Scientist: A tyrosine on a strand of the cell division protein ZapA, from Niveibacterium, lies between the loop and the first helix of a 64-residue minibinder. ZapA is the target, and its sequence is: MESVDFSVLGREYSVTMKPEERESFLTAVMMVDTKMREFEARTKAASDTLAVMTAINIAHELVQLQSGAGLDLPGYRRRMTAMGERIDAALAQQETLF

The binder starts as: QSLTIRPKNPGGGGSRRDLLFLALLIYLIASARVLINADNPEEAEEAISEAEEAVDRAIEEAES

Predicted complex (target, then binder):
Amino acid sequence: MESVDFSVLGREYSVTMKPEERESFLTAVMMVDTKMREFEARTKAASDTLAVMTAINIAHELVQLQSGAGLDLPGYRRRMTAMGERIDAALAQQETLF
Amino acid sequence: QSLTIRPKNPGGGGSRRDLLFLALLIYLIASARVLINADNPEEAEEAISEAEEAVDRAIEEAES
């Protein structure tokens, strides 16, 4: 396990992960940060709104993905949807955004 | 095997909103890792499993 530093929208984060996953993880972070910054350039939105816009964009790309090597795309879609619903439910319970 | 993502300069970390944003960020990174590893099911599955655990943990902290 190693400590890896990364940033998203200028905010710095740290994560502990296996050394062999570092390059793939940082590539994913760069993809997310790039997409969020592209939306930010087109609209003045808060960071959580930028994250939702980015999630919709990535979901669209996942729908177009074709599995060649045993990737369980319907299973992934189901699991990603469940995670999103849990996050949405938790956000809805946060009634006092201001 | 779990992802432990933390802000380096939390400033006022630990609010429910910050934890939920972190959960959303973990979700986004997992989605991107699946796209990047579209022809590598072992890595894609690991990315999603790690994200599920980390998202659950962040939500549990926010609701506690």
């Amino acid at each position: 396990m190693e400590s890896v530093d990364f940033s998203v929208l200028g905010r710095e984060y740290s994560v502990t992960m296996k050394p062999e996953e570092r390059e793939s993880f940082l590539t994913a972070v760069m993809m997310v940060d790039t997409k969020m910054r592209e939306f930010e350039a087109r609209t003045k939105a808060a960071s959580d709104t930028l994250a939702v816009m980015t999630a919709i964009n990535i979901a669209h790309e996942l729908v177009q993905l074709q599995s060649g090597a045993g990737l369980d795309l319907p299973g992934y879609r189901r699991r990603m949807t469940a995670m999103g619903e849990r996050i949405d439910a938790a956000l809805a319970q946060q009634e006092t955004l201001f | 095997q779990s992802l432990t993502i933390r802000p380096k300069n939390p400033g006022g970390g630990g609010s429910r909103r910050d934890l939920l944003f972190l959960a959303l960020l973990i979700y986004l990174i997992a989605s991107a890792r699946v796209l990047i590893n579209a022809d590598n099911p072992e890595e894609a599955e690991e990315a999603i499993s790690e994200a599920e655990e980390a998202v659950d943990r962040a939500i549990e902290e926010a609701e506690s």

How is the site arranged?

Colleague: That tyrosine is ZapA's Y13, and the binder's opening loop runs along its strand. Binder helix 1 lies against a largely nonpolar surface, and helix 2 follows the target helix bearing R79, M83 and I87. All structures and binding effects here are computed, with none measured. Each replacement is made in the parent, meaning the best binder so far.

Scientist: What happens to binding in the mutant with L28W and V55Y?

Colleague: It likely falls steeply. The binder's L28, on helix 1, nestles among target V32, A51, T54 and A55, while V55, on helix 2, meets target M83 and I87. Two bulky rings may overcrowd these spots, but the mutant has no reliable placement to inspect.

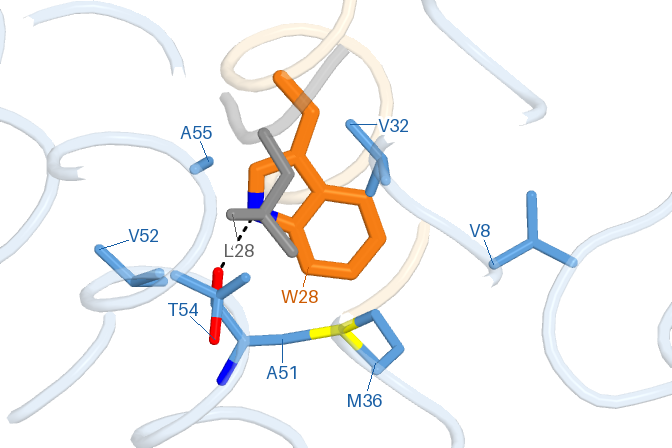
L28W near target V32, A51, T54 and A55, with the old side chain gray, the new one orange and target residues blue. Dashes in these pictures mark polar contacts in a single prediction; the text counts only contacts that most of the models share.

Scientist: How would you rate A23L with E50K?

Colleague: Neutral, most likely. Either residue at binder position 23 touches target I87. On helix 2, K50 turns a like-charge encounter with target E21 into a salt bridge, yet the pair brings no net gain, perhaps because exposed charges are screened by water. The parent stays.

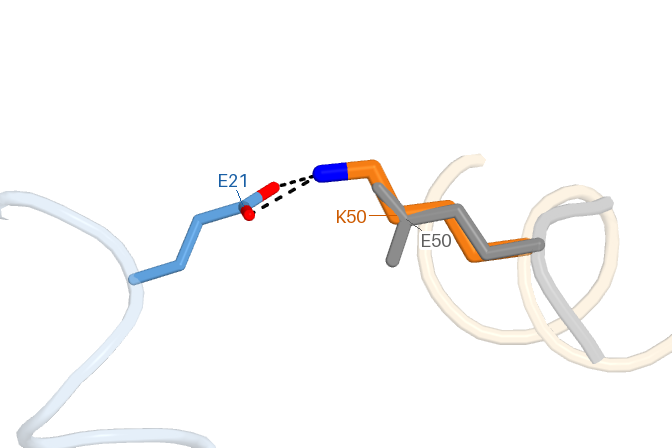
E50K beside target E21.

Scientist: Is binding lower or higher after R33Y?

Colleague: Lower, by prediction. The binder's R33, on helix 1, forms a salt bridge with target E21 and rests against F25 and A28. Tyrosine has neither the charge nor the flexibility of arginine, which may explain why the mutant finds no convincing fit.

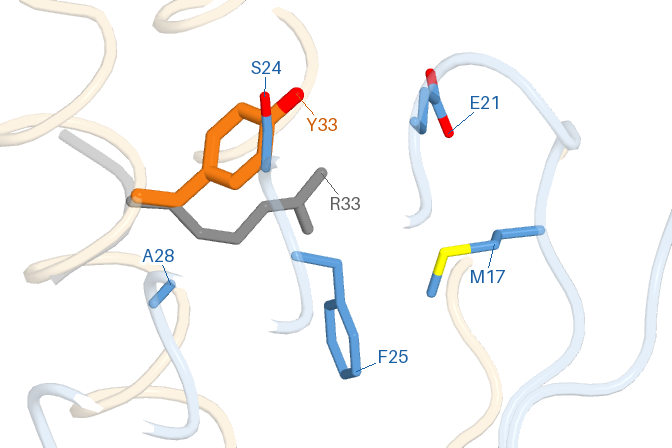
R33Y with target E21, F25 and A28.

Scientist: True or false: the mutant with I29N and P41T binds less tightly than the parent.

Colleague: True, it is expected to bind less tightly, and its position is uncertain. The binder's I29 sits against target F6, F25 and V29, an oily patch where a polar amide would lack partners. P41 starts helix 2 against target G70 and L71. Either replacement could be responsible.

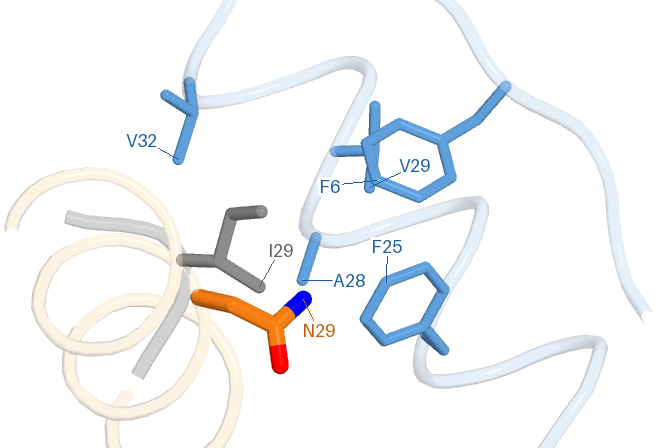
I29N among target F6, F25 and V29.

Scientist: What do R17T and E52Y do to binding?

Colleague: It likely goes down. The binder's R17 only grazes target Q94, whereas E52 lies along target M83 and pairs with R79. Losing that salt bridge is the more obvious suspect, though there is no dependable structure to support the idea.

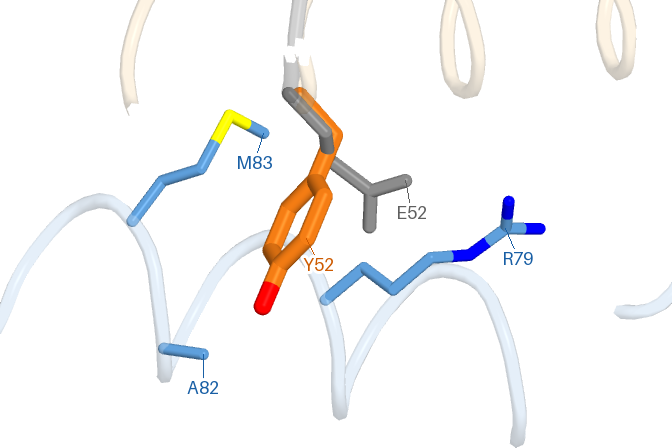
E52Y beside target R79 and M83.

Scientist: What is your rating of Y27F with E52V?

Colleague: Harmful, most likely, with no clear binding geometry. The binder's Y27, on helix 1, covers target M80, M83, G84 and I87. Phenylalanine removes only its hydroxyl, while V52 gives up the charge facing target R79. Their effects cannot be separated.

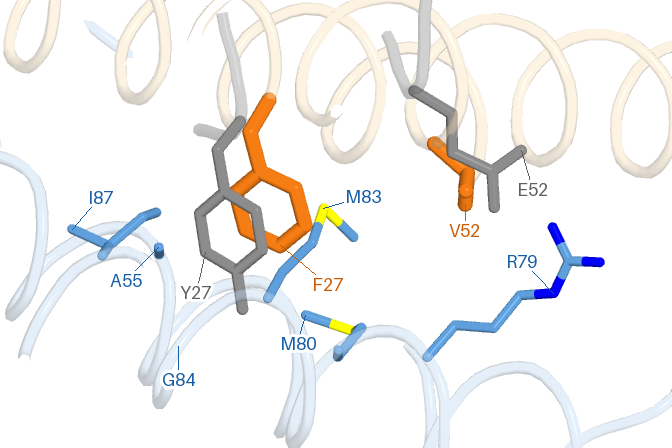
Y27F and E52V with target R79, M80, M83 and I87.

Scientist: Do L20E and P41A leave binding lower or higher?

Colleague: Lower, in the model. The binder's L20, early in helix 1, leans on target A90 and L91, where a carboxylate would plausibly be costly to shield from water. A41 also removes the proline ring beside target L71. The mutant cannot be placed with confidence.

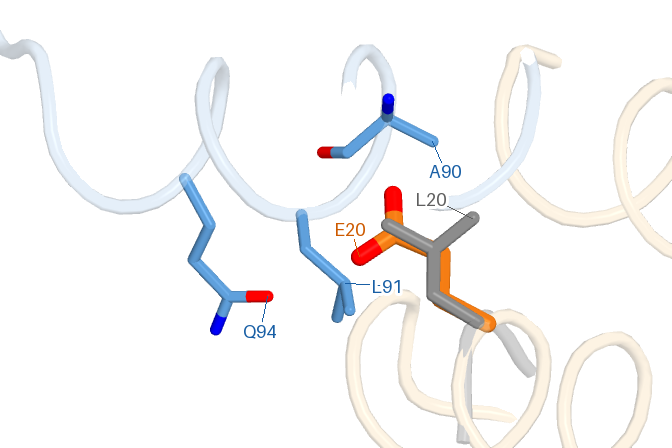
L20E near target A90, L91 and Q94.

Scientist: True or false: A44L with I59W loosens binding.

Colleague: True, as computed. Both are on binder helix 2, with A44 against target Y76 and I59 against target R86 and I87. Larger side chains might prop the helix away from ZapA, but without a trustworthy structure that remains a guess.

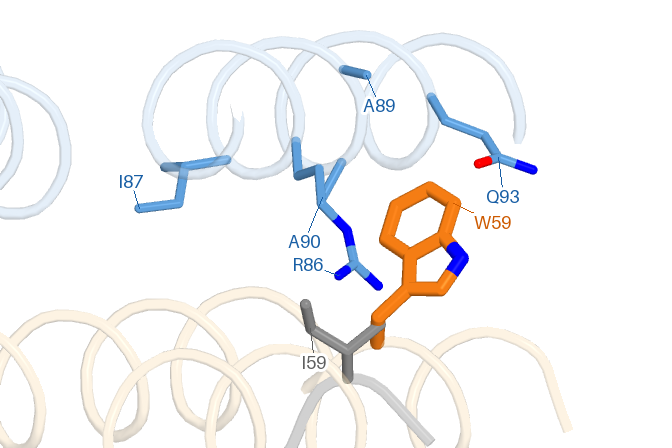
I59W near target R86, I87 and A90.

Scientist: And what happens with A44D and E52L?

Colleague: Binding likely drops, and the placement is again doubtful. The binder's D44 would put a charge beside the ring of target Y76, and L52 cannot pair with target R79. Tyrosine, valine and leucine at 52 have all accompanied losses, though always with a second replacement. The starting design is still the parent.

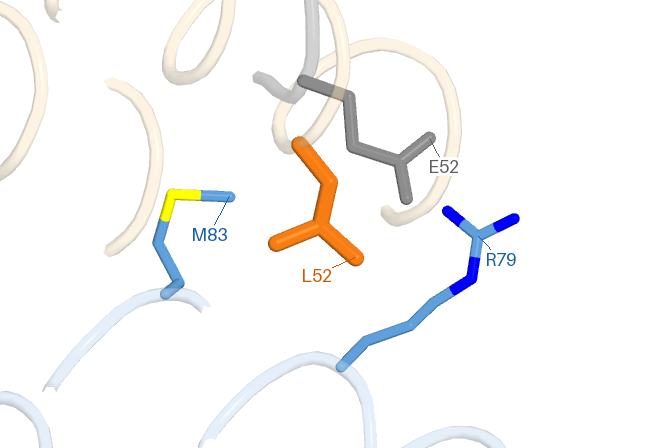
E52L beside target R79 and M83.

Scientist: How do you rate Y27L?

Colleague: Beneficial, most likely. The binder's L27 keeps the contacts with target M80, M83 and I87 and lets go of G84, while binder S31 and V34 now reach target M80. The smaller side chain seems to let helix 1 settle against that methionine, even though polar links to target S24 and K18 disappear. This becomes the parent.

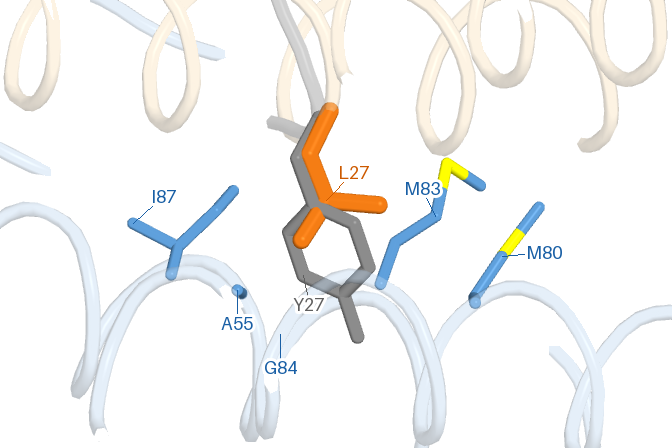
Y27L among target M80, M83, G84 and I87.

Scientist: Is binding lower or higher with S31I and D39I?

Colleague: Much lower, the prediction says. The binder's S31, on helix 1, touches target I58 and M80, and D39, in the loop between the helices, just brushes target A69. Both turn from polar to hydrophobic, and no credible complex emerges to show which matters. L27 carries on alone.

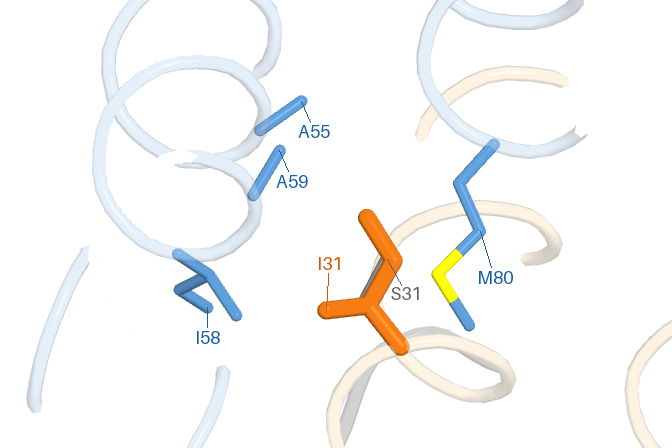
S31I with target A55, I58, A59 and M80.

Scientist: True or false: the mutant with S31T and E43R binds less tightly than the parent.

Colleague: False; predicted binding is roughly equal. The binder's T31 meets target I58 and M80 just as serine does. R43 removes a like charge near target E21 but hardly reaches it, so little changes. Neither is kept.

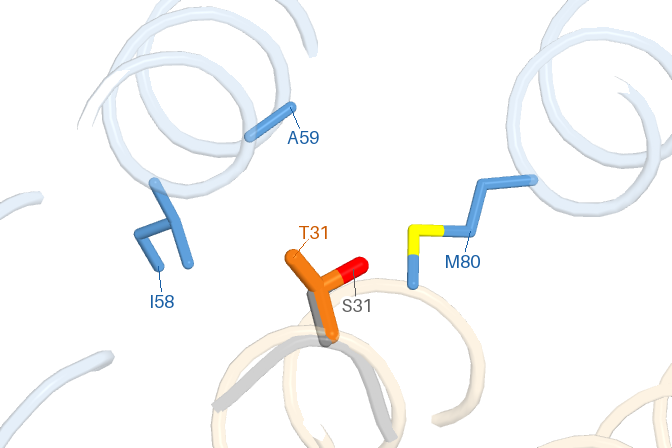
S31T with target I58, A59 and M80.

Scientist: What happens to binding in the R6A mutant?

Colleague: It likely stays put. This residue of the binder's loop hydrogen-bonds to target S14 backbone to backbone, which alanine does too. The arginine side chain appears dispensable, and the parent is unchanged.

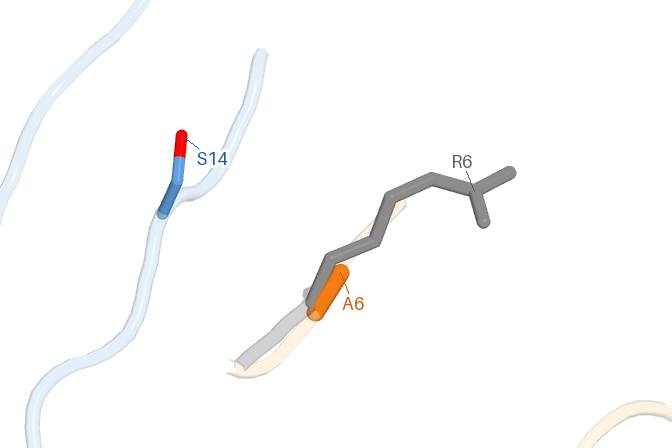
R6A beside target S14.

Scientist: Rate T4D together with S31I.

Colleague: Beneficial, most likely. The binder's I31 keeps target I58 and M80 and adds A59, so it plausibly fills a nonpolar hollow better than serine. D4, like the threonine before it, only skims target S14 to T16. The credit belongs to the pair, and both join the parent. Since I31 is accommodated here, D39I looks the likelier cause of the earlier loss.

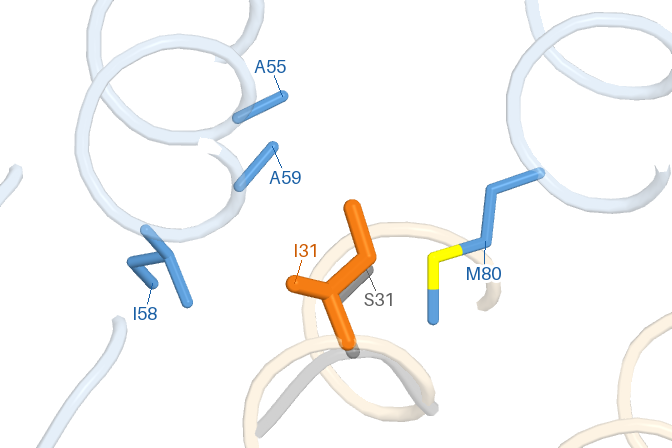
S31I among target A55, I58, A59 and M80.

Scientist: Lower or higher binding after I5L and I59Y?

Colleague: Far lower, in the prediction. In the binder's loop, I5 touches target F6, Y13 and V15, but L5 retains only F6. On helix 2, Y59 keeps target R86 and loses I87, as binder L27 also does. Shape seems to matter at these sites, since leucine is as hydrophobic as isoleucine.

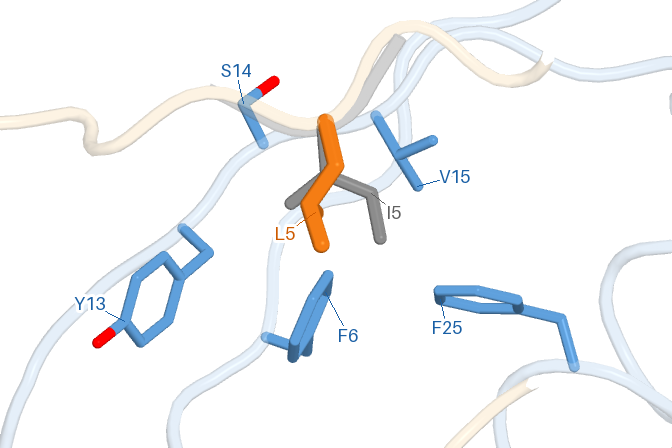
I5L near target F6, Y13 and V15.

Scientist: True or false: I5E with L27H binds less tightly than the parent.

Colleague: True, and the expected loss is large. The binder's E5 would bring a charge to target F6, Y13 and V15, and H27 a polar ring to target M80, M83 and I87. Both probably suit those greasy surfaces poorly, and no firm arrangement is found.

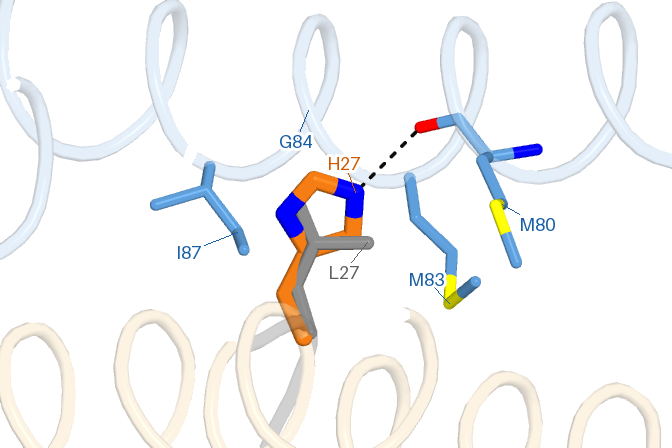
L27H among target M80, M83 and I87.

Scientist: What becomes of binding with I5T and R17K?

Colleague: It likely falls sharply. The binder's T5 has no lasting hold on the target strands. R17 forms a salt bridge with target D48 in this parent, and K17 fails to maintain it despite having the same charge. Binder R33 and N37 regain links to target E21 and S24, apparently too little to compensate. The parent stands.

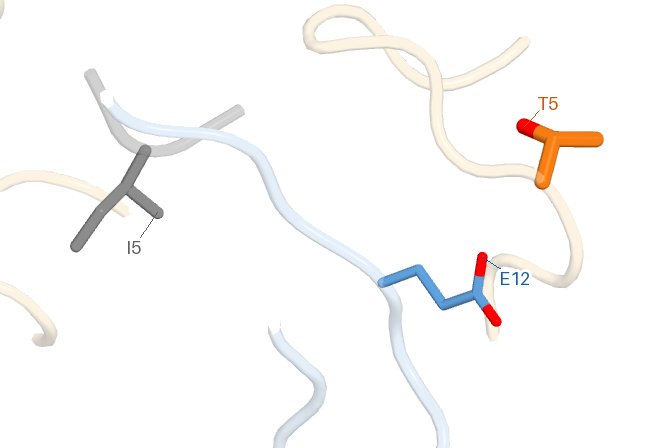
I5T near target E12, with the old binder overlaid on the new pose.

Scientist: How would you rate L24Y with I48L?

Colleague: Beneficial, most likely. On binder helix 1, L24 touches target A51 and I87. Y24 keeps I87, trades A51 for V52 and G84, and hydrogen-bonds to target D88. On helix 2, L48 meets the same target Y76, R79 and M80 as isoleucine. The tyrosine, with a nonpolar ring and a polar tip, is the more visible explanation, but it is not isolated. Both are carried forward.

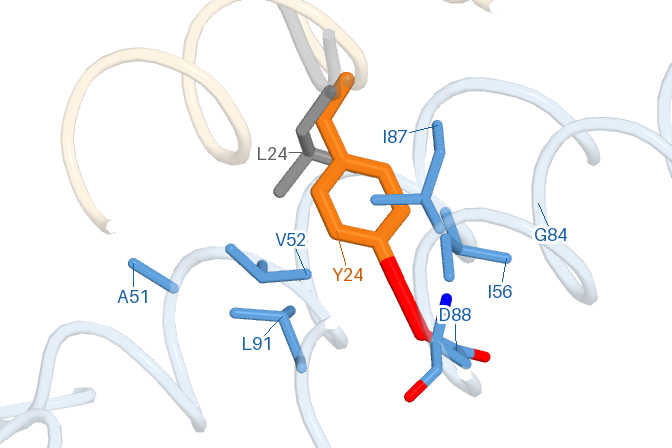
L24Y with target V52, G84, I87 and D88.

Scientist: Is binding lower or higher after I36T?

Colleague: Lower, as modelled. The binder's I36, at the end of helix 1, covers target T27, A28 and M31, whereas threonine scarcely reaches M31. Binder I31 and L35 also lose target A59 and Q66, suggesting that the smaller, more polar residue anchors this end less well. I36 stays.

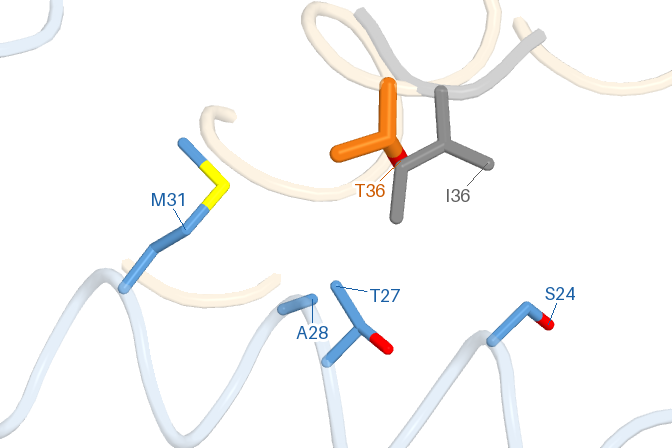
I36T near target T27, A28 and M31.

Scientist: Which design comes out best overall?

Colleague: The one with T4D, L24Y, Y27L, S31I and I48L. It is predicted to bind far better than the start, with a confidently modelled interface. Its sequence is: QSLDIRPKNPGGGGSRRDLLFLAYLILLIAIARVLINADNPEEAEEALSEAEEAVDRAIEEAES

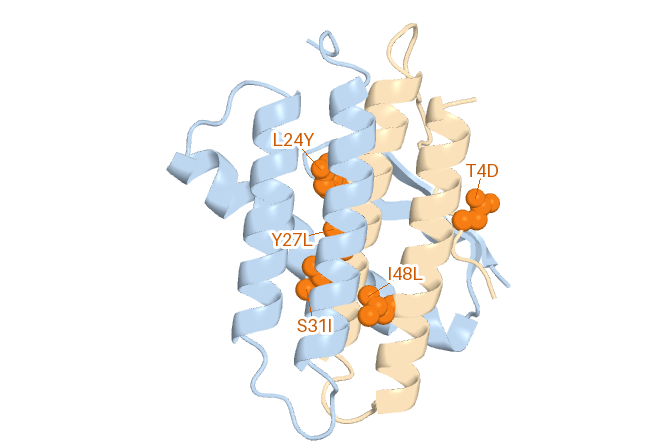
The final complex, with the target pale blue, the binder pale orange and the side chains that differ from the start as orange spheres.

Scientist: So what does ZapA want from a binder?

Colleague: The predictions favor a closely fitted hydrophobic face on helix 1. That means leucine at binder position 27 against target M80 and M83, and isoleucine at 36 against target T27, A28 and M31, each supported by a single replacement. So is arginine over tyrosine at 33, beside target F25. Paired replacements point to isoleucine at 31 near target A59 and M80, tyrosine at 24 reaching target D88, and keeping L20, L28 and I29.

In the binder's loop, they favor isoleucine at 5 against target F6, Y13 and V15, while position 6 contributes through its backbone. On helix 2, they favor keeping P41, a small residue at 44, glutamate at 52 for target R79, and V55 and I59 against target I87, although all of that rests on pairs too.

The things to avoid appear to be polar or charged residues on the nonpolar patches, large rings at binder positions 28, 55 and 59, and possibly a hydrophobic residue at 39. Adding positive charge at 43 or 50, near target E21, brings no predicted benefit in the pairs tried.